Changing an antibody Fv against a Cache domain protein, round by round

The target is a Cache domain-containing protein from Bacillaceae; the sequence shown may be one domain of it.

Target sequence: MDREHHQQLLNDFLQSNPEIEAVWSNHLDGTFVYSNPPAGLINAKARPWFIEASKGRTYVSDPYTSALTKRPCITISSPIYDHDRIVGVISVDLSMEMNE

Starting antibody Fv (H: is the heavy chain, L: the light chain, each numbered straight along its sequence): VH: DVKLVESGGGLVKLGGSLKLSCAASGFDFFDYLMSWVRQTPEKRLELVATISGDESNKYHPDTMKGRFTISRDNAKNTLYLQMSSLKSEDTALYYCARYGEGPIYIPLYWGQGTTLTVSS VL: DVVMTQTPLSLPVSLGDPASISCRSSQSLLYSNINNYLHWYLQKPGQSPKLLIYKASKLVSGVPDKFSGSGSGTDFTLKISRVEAEDQGVYFCSQSVQPPQTFGGGTKLEIK

Co-folded model of the target and the binder:
Amino acid sequence: MDREHHQQLLNDFLQSNPEIEAVWSNHLDGTFVYSNPPAGLINAKARPWFIEASKGRTYVSDPYTSALTKRPCITISSPIYDHDRIVGVISVDLSMEMNE
Amino acid sequence: DVKLVESGGGLVKLGGSLKLSCAASGFDFFDYLMSWVRQTPEKRLELVATISGDESNKYHPDTMKGRFTISRDNAKNTLYLQMSSLKSEDTALYYCARYGEGPIYIPLYWGQGTTLTVSS
Amino acid sequence: DVVMTQTPLSLPVSLGDPASISCRSSQSLLYSNINNYLHWYLQKPGQSPKLLIYKASKLVSGVPDKFSGSGSGTDFTLKISRVEAEDQGVYFCSQSVQPPQTFGGGTKLEIK
Repeated sequence: MDREHHQQLLNDFLQSNPEIEAVWSNHLDGTFVYSNPPAGLINAKARPWFIEASKGRTYVSDPYTSALTKRPCITISSPIYDHDRIVGVISVDLSMEMNE
Repeated sequence: DVKLVESGGGLVKLGGSLKLSCAASGFDFFDYLMSWVRQTPEKRLELVATISGDESNKYHPDTMKGRFTISRDNAKNTLYLQMSSLKSEDTALYYCARYGEGPIYIPLYWGQGTTLTVSS
Repeated sequence: DVVMTQTPLSLPVSLGDPASISCRSSQSLLYSNINNYLHWYLQKPGQSPKLLIYKASKLVSGVPDKFSGSGSGTDFTLKISRVEAEDQGVYFCSQSVQPPQTFGGGTKLEIK
């Protein structure tokens, strides 16, 4: 769970996929490892996407209107494994632009 | 639709106290970071305080610490700002603001504001 | 705190003319060499601020394409290609790279 390693991986993913609006990862205590855009003061421990992913499930939100872009988007979160152990959560916000 | 309605502003003497309220509707209040942002008579915007949904994280800029306290009542969908030791510099229009769903932390929905005037 | 400086503070413009507003930051807003987290708000008379442009150059859905944002690092510009009466108000830049979020001093755009 090295911040520089997550920064490299998550930023590469963000740059390679124009539909992705945000990327971030969390420790199991809900604190952020890395986030782009920069994370604020929030710990994620109570968020549904964190709770489900920390249990080993891939979380996919219902479509919602992004408060930032005003476009439809979804949040996808998945566990990060070290061998058989969950050690964190990785997440993206994905823009759902129709017919593009 | 997101709706934020501020109240509780008024005229207050130097050194006085006042509590502002913001009634929120149209979203799951507990899920969102909320803030107070003020606009001075010179039209400058300043972040006053921020609070997380579960109240575990609060932020006040150094100039506000010890005088202003943000709080929320999630059962009533209401955000609060307790202000004390008021100074003339605190005269402003106070906005209640909601952040977005993701990690980007900028105020995206704003109420109409409530005015605080601090008189000598 | 990141200091945001806007120029000009007052911008009288003839109807139909272009307008340009500058915003400078005391430190780079280019996060991880990828995105500039610099945003523009418009506050129309009697209204609260509304987001116009995010990440320096991206228009919020529904915002007319006569608005454009540019710049990187510490120096940013908002342009309006043809000013109309409905564009009047105070324009603010803001940064979200380093807490607390801070705002420029505002630029009041008026039809002269």

The structures here are predicted, and every change in binding comes from a computational model that scores those predicted interfaces, not from a measurement.

The first round makes four changes to the starting design, which serves as the template. They are H: proline 103 to phenylalanine and H: tyrosine 105 to arginine, both in CDR-H3; L: tyrosine 31 to serine, in CDR-L1; and L: serine 61 to arginine, in CDR-L2. H:Pro103 packs against target Ala22, Trp24 and Pro37, and H:Tyr105 against target Ala39, Gly40 and Ile42. L:Tyr31 packs on target Tyr34, Asn36 and Pro38, and its side chain hydrogen-bonds to the backbone of Ser35. L:Ser61 pairs backbone to backbone with target Thr69 and packs on Lys70. The result is a large predicted loss, and the template stays. The model cannot place this variant on the target with confidence, so there are no new contacts to read. One likely factor is charge, since L:Arg61 would bring a positive group toward target Lys70.

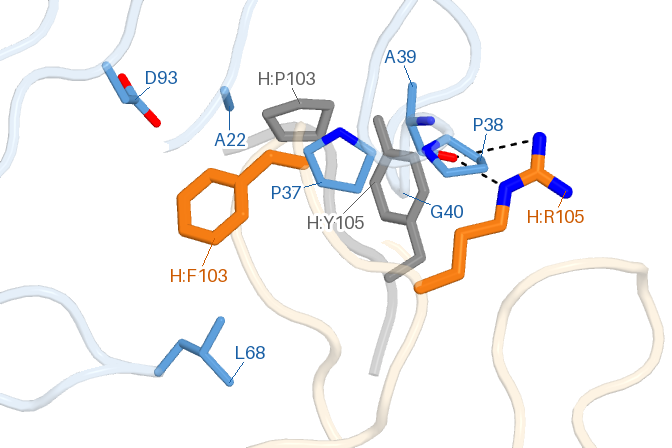
Close-up of H: proline 103 to phenylalanine and H: tyrosine 105 to arginine, with target residues including Ala22, Pro37, Ala39 and Gly40; the old side chains are gray, the new ones orange and the target's residues blue. Here and below, any dashes link polar atoms that lie close in one sampled model; the text counts only contacts that most of the models share.

Round two changes H: tyrosine 32 to phenylalanine in CDR-H1, H: tyrosine 105 to proline, and L: tyrosine 31 to histidine. H:Tyr32 has no lasting contact with the target; the other two tyrosines make the contacts already described. The trio is predicted to weaken binding greatly, so the template is kept. Again the model settles on no reliable placement. Proline lacks the large aromatic ring that H:Tyr105 lays against the target, which may be part of the reason.

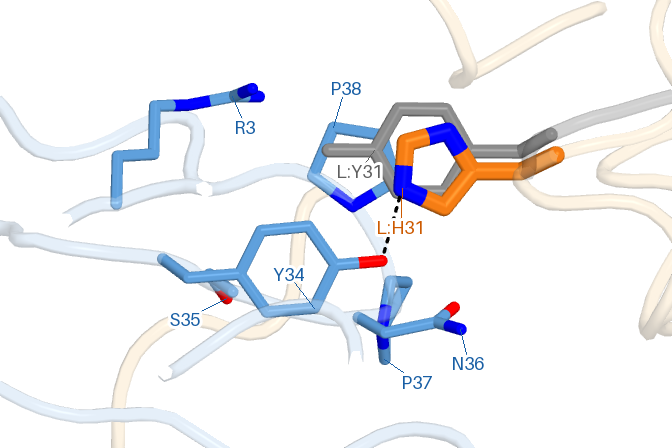
Close-up of L: tyrosine 31 to histidine, with target residues including Tyr34, Ser35, Asn36 and Pro38.

Next come H: glutamate 101 to threonine in CDR-H3, with L: leucine 59 to proline and L: serine 61 to phenylalanine in CDR-L2. H:Glu101 packs on target Tyr64, and its side chain hydrogen-bonds to the backbone of Ala67. L:Leu59 only grazes target Arg71. Predicted affinity is about level with the template, which therefore stays. H:Thr101 still packs on Tyr64 but loses the hydrogen bond, and L:Pro59 has no lasting contact. L:Phe61 shifts its backbone pairing to target Leu68 and packs on Thr69 and Lys70. Small gains and losses elsewhere may simply cancel.

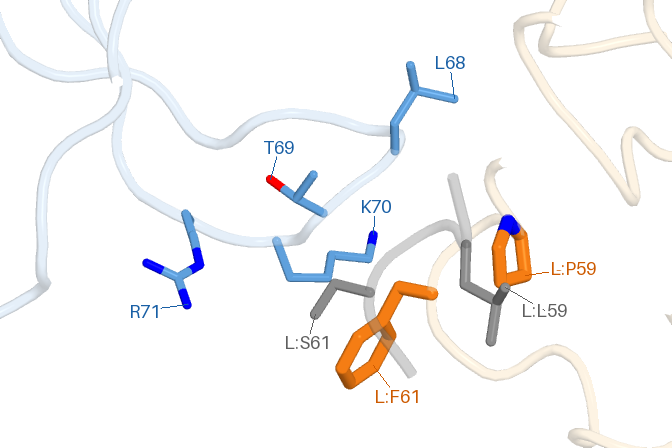
Close-up of L: serine 61 to phenylalanine and L: leucine 59 to proline, with target Leu68, Thr69, Lys70 and Arg71.

The fourth round changes H: aspartate 31 to threonine and H: leucine 33 to threonine, both in CDR-H1, plus H: tyrosine 105 to lysine and L: valine 97 to phenylalanine in CDR-L3. H:Asp31 forms a salt bridge with target Arg47 and a backbone hydrogen bond to it; H:Leu33 packs on target Ile42; L:Val97 grazes Pro38. The variant ranks worse in the predictions, and the template is unchanged. The binder now sits differently on the target. H:Thr31 packs on target Gln7 and its backbone bonds to Asn11, while H:Thr33 merely skims Gln15. H:Lys105 packs on Leu14 and Gln15, and its side chain bonds to the backbone of Leu14, Asn17, Pro18 and Ile20. L:Phe97 finds no stable partner. Putting polar side chains in place of H:Leu33 and H:Tyr105, which both packed on hydrophobic Ile42, probably loosens the original arrangement.

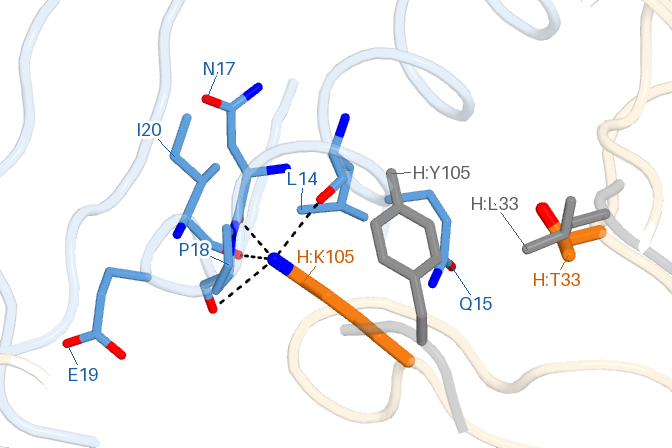
Close-up of H: tyrosine 105 to lysine and H: leucine 33 to threonine, the old binder laid onto the new pose, with target residues including Leu14, Gln15, Asn17 and Ile20.

Round five makes a single change, H: isoleucine 106 to threonine, in CDR-H3. The isoleucine has only light contact with target Leu68. Predicted affinity decreases sharply, and the template stands. No trustworthy placement emerges for the variant. Threonine is more polar than isoleucine and so a poorer match for Leu68, though such a light contact does not fully explain so large an effect.

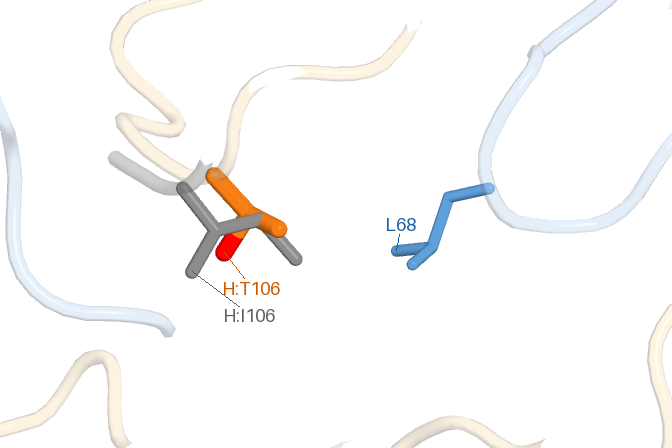
Close-up of H: isoleucine 106 to threonine, with target Leu68.

Four changes follow together: H: proline 103 to tryptophan, H: isoleucine 104 to valine and H: tyrosine 109 to methionine in CDR-H3, and L: isoleucine 34 to leucine in CDR-L1. H:Ile104 packs on target Pro37 and Leu68, H:Tyr109 on Ala67, and L:Ile34 on Asn11 and Gln15. The set is expected to reduce affinity by a wide margin, and it is not carried forward. The new contacts cannot be read, because the predicted complex is unreliable. Tryptophan is far bulkier than proline and may not fit where H:Pro103 sits.

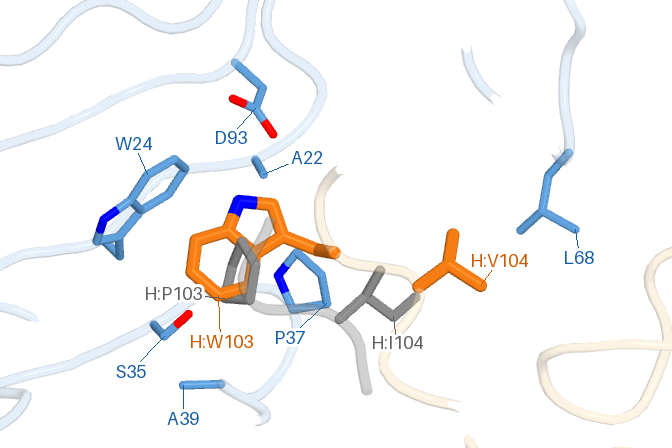
Close-up of H: proline 103 to tryptophan and H: isoleucine 104 to valine, with target residues including Ala22, Trp24, Pro37 and Leu68.

Round seven combines H: tyrosine 105 to histidine, L: tyrosine 31 to valine and L: valine 97 to aspartate. The two tyrosines are again the main contact residues, while L:Val97 lies at the edge, near target Pro38. This too is a large predicted loss, and the template does not move. The model gives no dependable position for any of the three new side chains. Valine's side chain cannot form the hydrogen bond that L:Tyr31 makes to Ser35, which probably contributes.

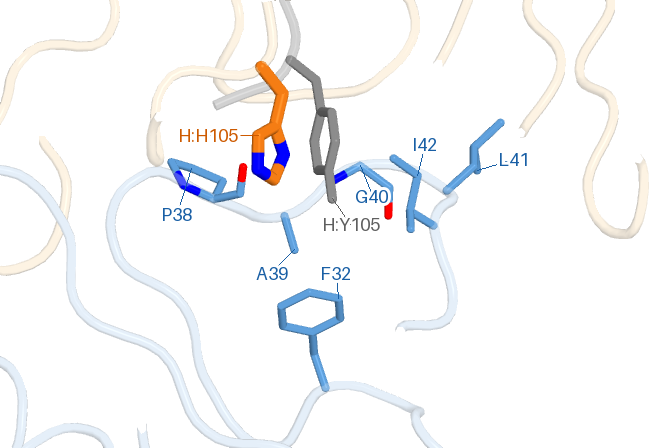
Close-up of H: tyrosine 105 to histidine, the variant laid onto the earlier design's pose, with target residues including Pro38, Ala39, Gly40 and Ile42.

Round eight tests H: isoleucine 104 to methionine alone. The isoleucine packs on target Pro37 and Leu68. The change is predicted to strengthen binding, a plain gain, and the variant becomes the new template. H:Met104 packs on the same two residues. Elsewhere H:Asp54 gains target Ala46, H:Asn57 moves from Leu41 to Ile42, and H:Leu33 lets go of Ile42. Methionine is hydrophobic too, so it suits the same patch, but the contacts do not show why it should be better.

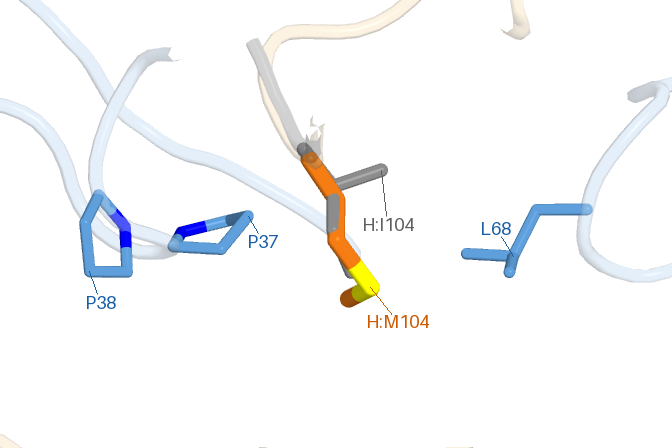
Close-up of H: isoleucine 104 to methionine, with target Pro37, Pro38 and Leu68.

The ninth round changes H: serine 52 to aspartate in CDR-H2, L: tyrosine 37 to histidine in CDR-L1, L: tyrosine 54 to leucine in the light-chain framework, and L: serine 96 to tyrosine in CDR-L3. H:Ser52 skims target Leu41 and L:Ser96 skims Pro38. L:Tyr37 hydrogen-bonds to target Asn36 and packs on Asn36, Pro37 and Pro38; L:Tyr54 packs on Leu68 and Thr69. The variant ranks far worse by prediction, and the template remains. L:His37 keeps its hydrogen bond and both prolines, L:Leu54 keeps only Thr69, and L:Tyr96 gains a side-chain bond to the backbone of Pro38. H:Asp52 touches nothing steadily. Across the interface, H:Asp31 loses its backbone bond to Arg47 and H:Glu101 its bond to the backbone of Ala67, and these losses may outweigh the gains.

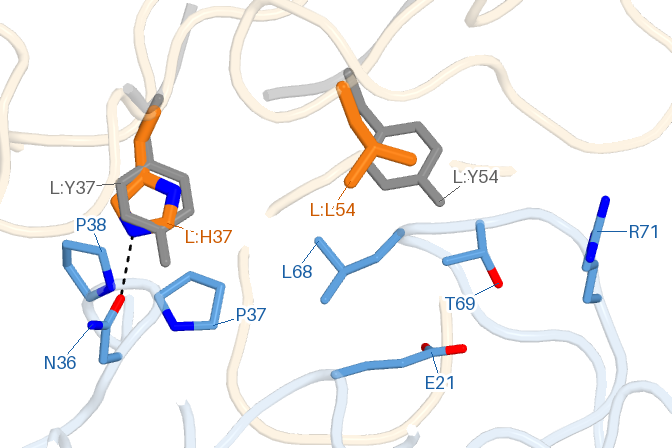
Close-up of L: tyrosine 37 to histidine and L: tyrosine 54 to leucine, with target residues including Asn36, Pro37, Pro38 and Thr69.

Round ten takes one change on its own, L: tyrosine 31 to histidine, already seen within a group. The tyrosine still packs on target Tyr34, Asn36 and Pro38 and bonds to the backbone of Ser35. Alone, the change brings a large predicted loss, and the template stays. L:His31 keeps Asn36 and Pro38 but loses Tyr34 and the hydrogen bond. That lost bond is the likeliest reason, and new bonds from L:Lys55 to the backbone of Glu21 and from the backbone of L:Leu59 to Arg71 do not make up for it.

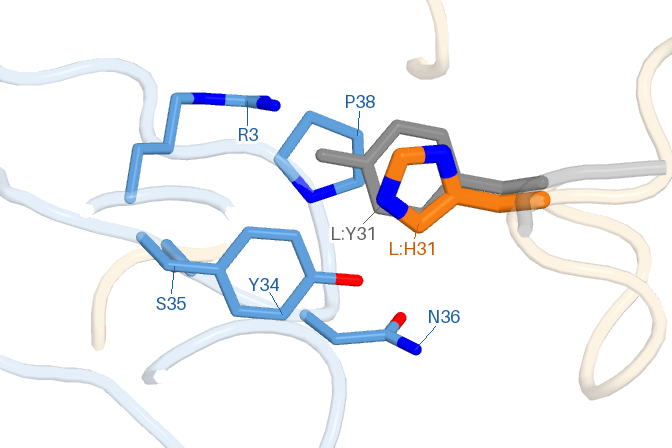
Close-up of L: tyrosine 31 to histidine, with target residues including Tyr34, Ser35, Asn36 and Pro38.

Round eleven changes H: aspartate 31 to proline and H: tyrosine 32 to arginine in CDR-H1, H: asparagine 57 to aspartate in CDR-H2, and L: tyrosine 54 to glycine in the framework. In this template H:Asp31 has a backbone bond to target Arg47, H:Tyr32 grazes Arg47, H:Asn57 packs on Ile42, and L:Tyr54 packs on Leu68 and Thr69. Predicted affinity increases greatly, and the variant becomes the template. H:Pro31 now packs on target Pro48, H:Arg32 has no steady partner, and L:Gly54 just reaches Leu68. H:Asp57 keeps Ile42 and adds a side-chain bond to the backbone of Asn43. H:Leu33 and H:Thr50 also pack on Ile42, though H:Pro103 loses Ala22 and Pro37. The new H:Asp57 bond plausibly helps, but the four changes came together and none can be credited alone.

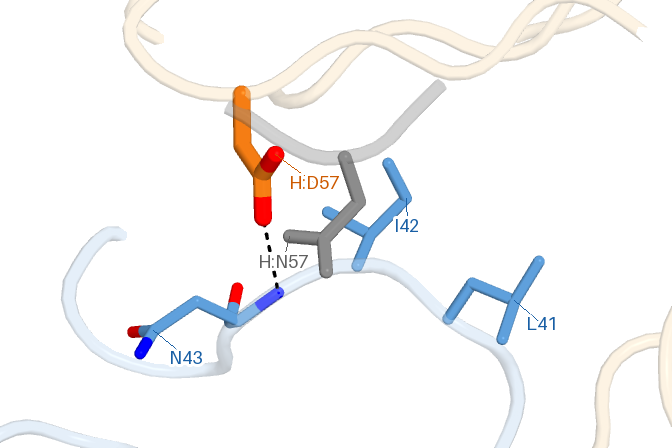
Close-up of H: asparagine 57 to aspartate, with target Leu41, Ile42 and Asn43.

Round twelve changes H: glutamate 101 to valine, L: isoleucine 34 to asparagine and L: serine 96 to phenylalanine. H:Glu101 now has backbone bonds to target Arg47 and Trp49, a side-chain bond to Tyr59, and packing on Tyr64. L:Ile34 packs on Asn11 and Gln15, and L:Ser96 skims Pro38. The group is predicted to weaken binding severely, so it is set aside. The model loses its grip on how the two proteins meet. Valine cannot replace the side-chain bond to Tyr59, one probable cost among three changes.

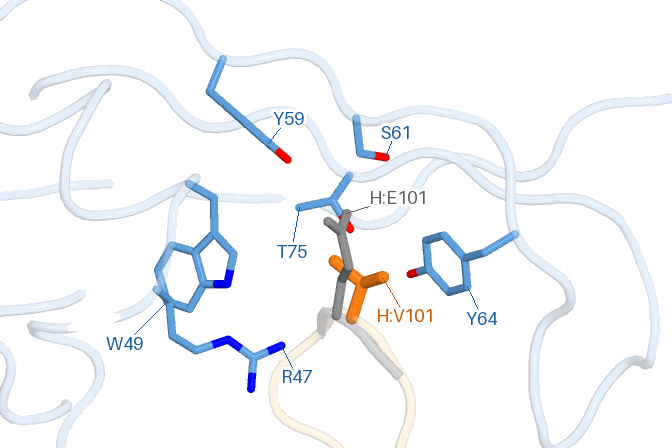
Close-up of H: glutamate 101 to valine, with target residues including Arg47, Trp49, Tyr59 and Tyr64.

Round thirteen brings H: glycine 100 to threonine in CDR-H3, L: serine 32 to glycine in CDR-L1 and L: serine 61 to asparagine in CDR-L2. H:Gly100 skims target Arg47, L:Ser32 hydrogen-bonds to Tyr34, and L:Ser61 has its backbone pairing with Thr69 and packs on Lys70. The outcome is a plain predicted gain, and this variant becomes the template. H:Thr100 packs on target Tyr64 and Ala67, and its backbone bonds to Arg47. L:Gly32 gives up the Tyr34 bond. L:Asn61 keeps the Thr69 pairing, packs on Lys70 and Arg71, and adds a side-chain bond to the backbone of Lys70. Asparagine's polar amide suits that exposed backbone, a likely but unisolated benefit.

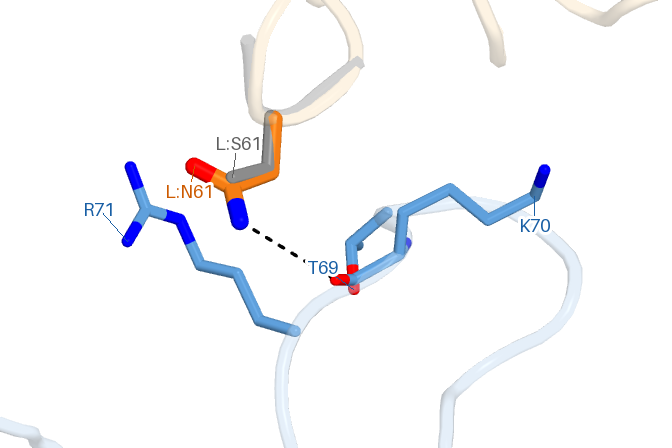
Close-up of L: serine 61 to asparagine, with target Thr69, Lys70 and Arg71.

Round fourteen changes H: serine 56 to glycine and H: aspartate 57 to tyrosine in CDR-H2, and L: tyrosine 31 to phenylalanine. H:Ser56 brushes target Lys45; H:Asp57 packs on Ile42 and Asn43 and bonds to the backbone of Asn43; L:Tyr31 holds its usual contacts. A large predicted loss follows, and the template stays. H:Gly56 has no steady contact, and H:Tyr57 packs only on Leu41. L:Phe31 keeps all of the tyrosine's packing but not its bond to Ser35. Losing two side-chain hydrogen bonds at once is a reasonable explanation, with the share of each unknown.

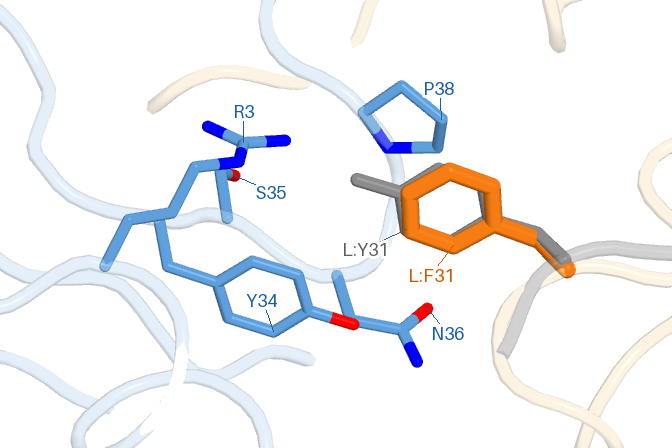
Close-up of L: tyrosine 31 to phenylalanine, with target residues including Tyr34, Ser35, Asn36 and Pro38.

Round fifteen is again a single change, L: tyrosine 37 to leucine. The tyrosine bonds to target Asn36 and packs on Pro37 and Pro38. The leucine variant is expected to reduce affinity greatly, and the template is retained. Its position on the target is too uncertain to interpret. Leucine is hydrophobic, but its side chain cannot hydrogen-bond to Asn36, which probably matters here.

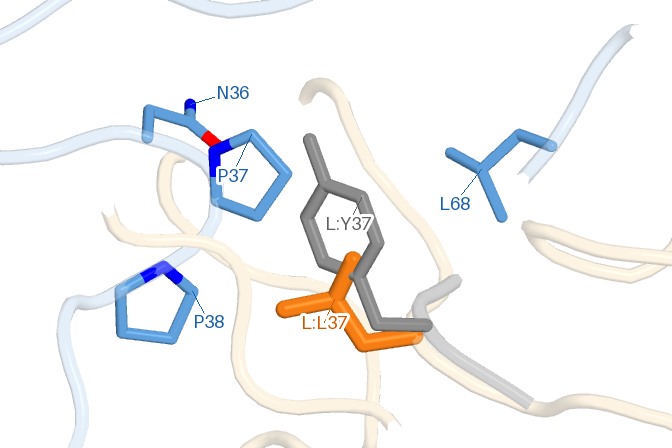
Close-up of L: tyrosine 37 to leucine, with target Asn36, Pro37, Pro38 and Leu68.

Round sixteen changes H: lysine 58 to phenylalanine in CDR-H2, and H: isoleucine 106 to alanine and H: leucine 108 to tryptophan in CDR-H3. H:Lys58 grazes target Ile42, H:Ile106 packs on Leu68, and H:Leu108 packs on Thr65, Ala67 and Lys70. The three together rank far worse in the predictions, and the template is unchanged. H:Phe58 and H:Ala106 have no steady contact, and H:Trp108 keeps Ala67 and Lys70 but loses Thr65. Alanine is probably too small to fill isoleucine's place against Leu68, though the other changes may share the cost.

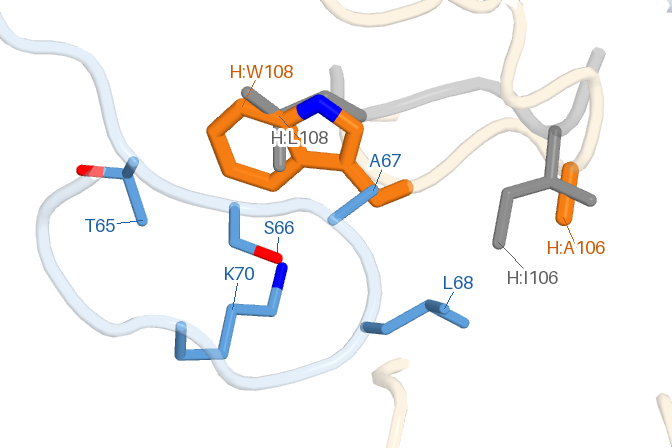
Close-up of H: leucine 108 to tryptophan and H: isoleucine 106 to alanine, with target residues including Thr65, Ala67, Leu68 and Lys70.

The rounds end here, and the best design is the template set in round thirteen. It is predicted to bind far better than the starting design.

Final antibody Fv: VH: DVKLVESGGGLVKLGGSLKLSCAASGFDFFPRLMSWVRQTPEKRLELVATISGDESDKYHPDTMKGRFTISRDNAKNTLYLQMSSLKSEDTALYYCARYTEGPMYIPLYWGQGTTLTVSS VL: DVVMTQTPLSLPVSLGDPASISCRSSQSLLYGNINNYLHWYLQKPGQSPKLLIGKASKLVNGVPDKFSGSGSGTDFTLKISRVEAEDQGVYFCSQSVQPPQTFGGGTKLEIK

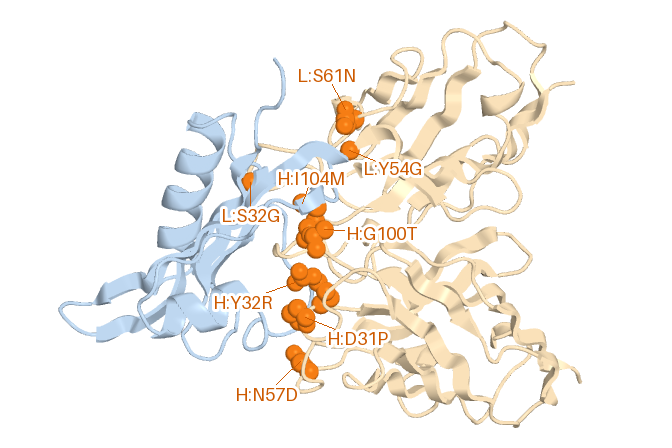
The whole final complex, with the target pale blue, the binder pale orange, and the side chains that differ from the start shown as orange spheres.

What does this target want from a binder? On the light chain, the predictions favor tyrosine at 31 and 37. At L:31 the side chain should both pack on target Tyr34, Asn36 and Pro38 and bond to the backbone of Ser35. Histidine alone is costly there, and serine, valine and phenylalanine all sit in losing groups. At L:37, leucine alone is costly, and histidine falls in a losing group even though it keeps the bond to Asn36.

In CDR-H3, the predictions favor hydrophobic side chains facing target Pro37 and Leu68. Methionine at H:104 is the one single change predicted to help. Isoleucine at H:106 should stay, since threonine alone is costly and alanine's group also loses. Proline at H:103 and tyrosine at H:105 look worth keeping, because every group that replaces them does worse, but neither has been tested alone. Glutamate at H:101 is less settled: valine's group loses heavily, while threonine's, in the starting design, comes out level.

Some positions reward polar side chains that reach target backbone. Aspartate at H:57 and asparagine at L:61 both do so in the best design, and both arrived within winning groups, so their own shares are unproven. At L:61, arginine's group loses and phenylalanine's is neutral, so caution about positive charge near target Lys70 is sensible but not established. The salt bridge from H:Asp31 to target Arg47 seems dispensable, since proline takes its place in the best design. In short, the predictions favor keeping the tyrosine contacts, keeping the center of CDR-H3 hydrophobic, and adding polar groups where target backbone is within reach.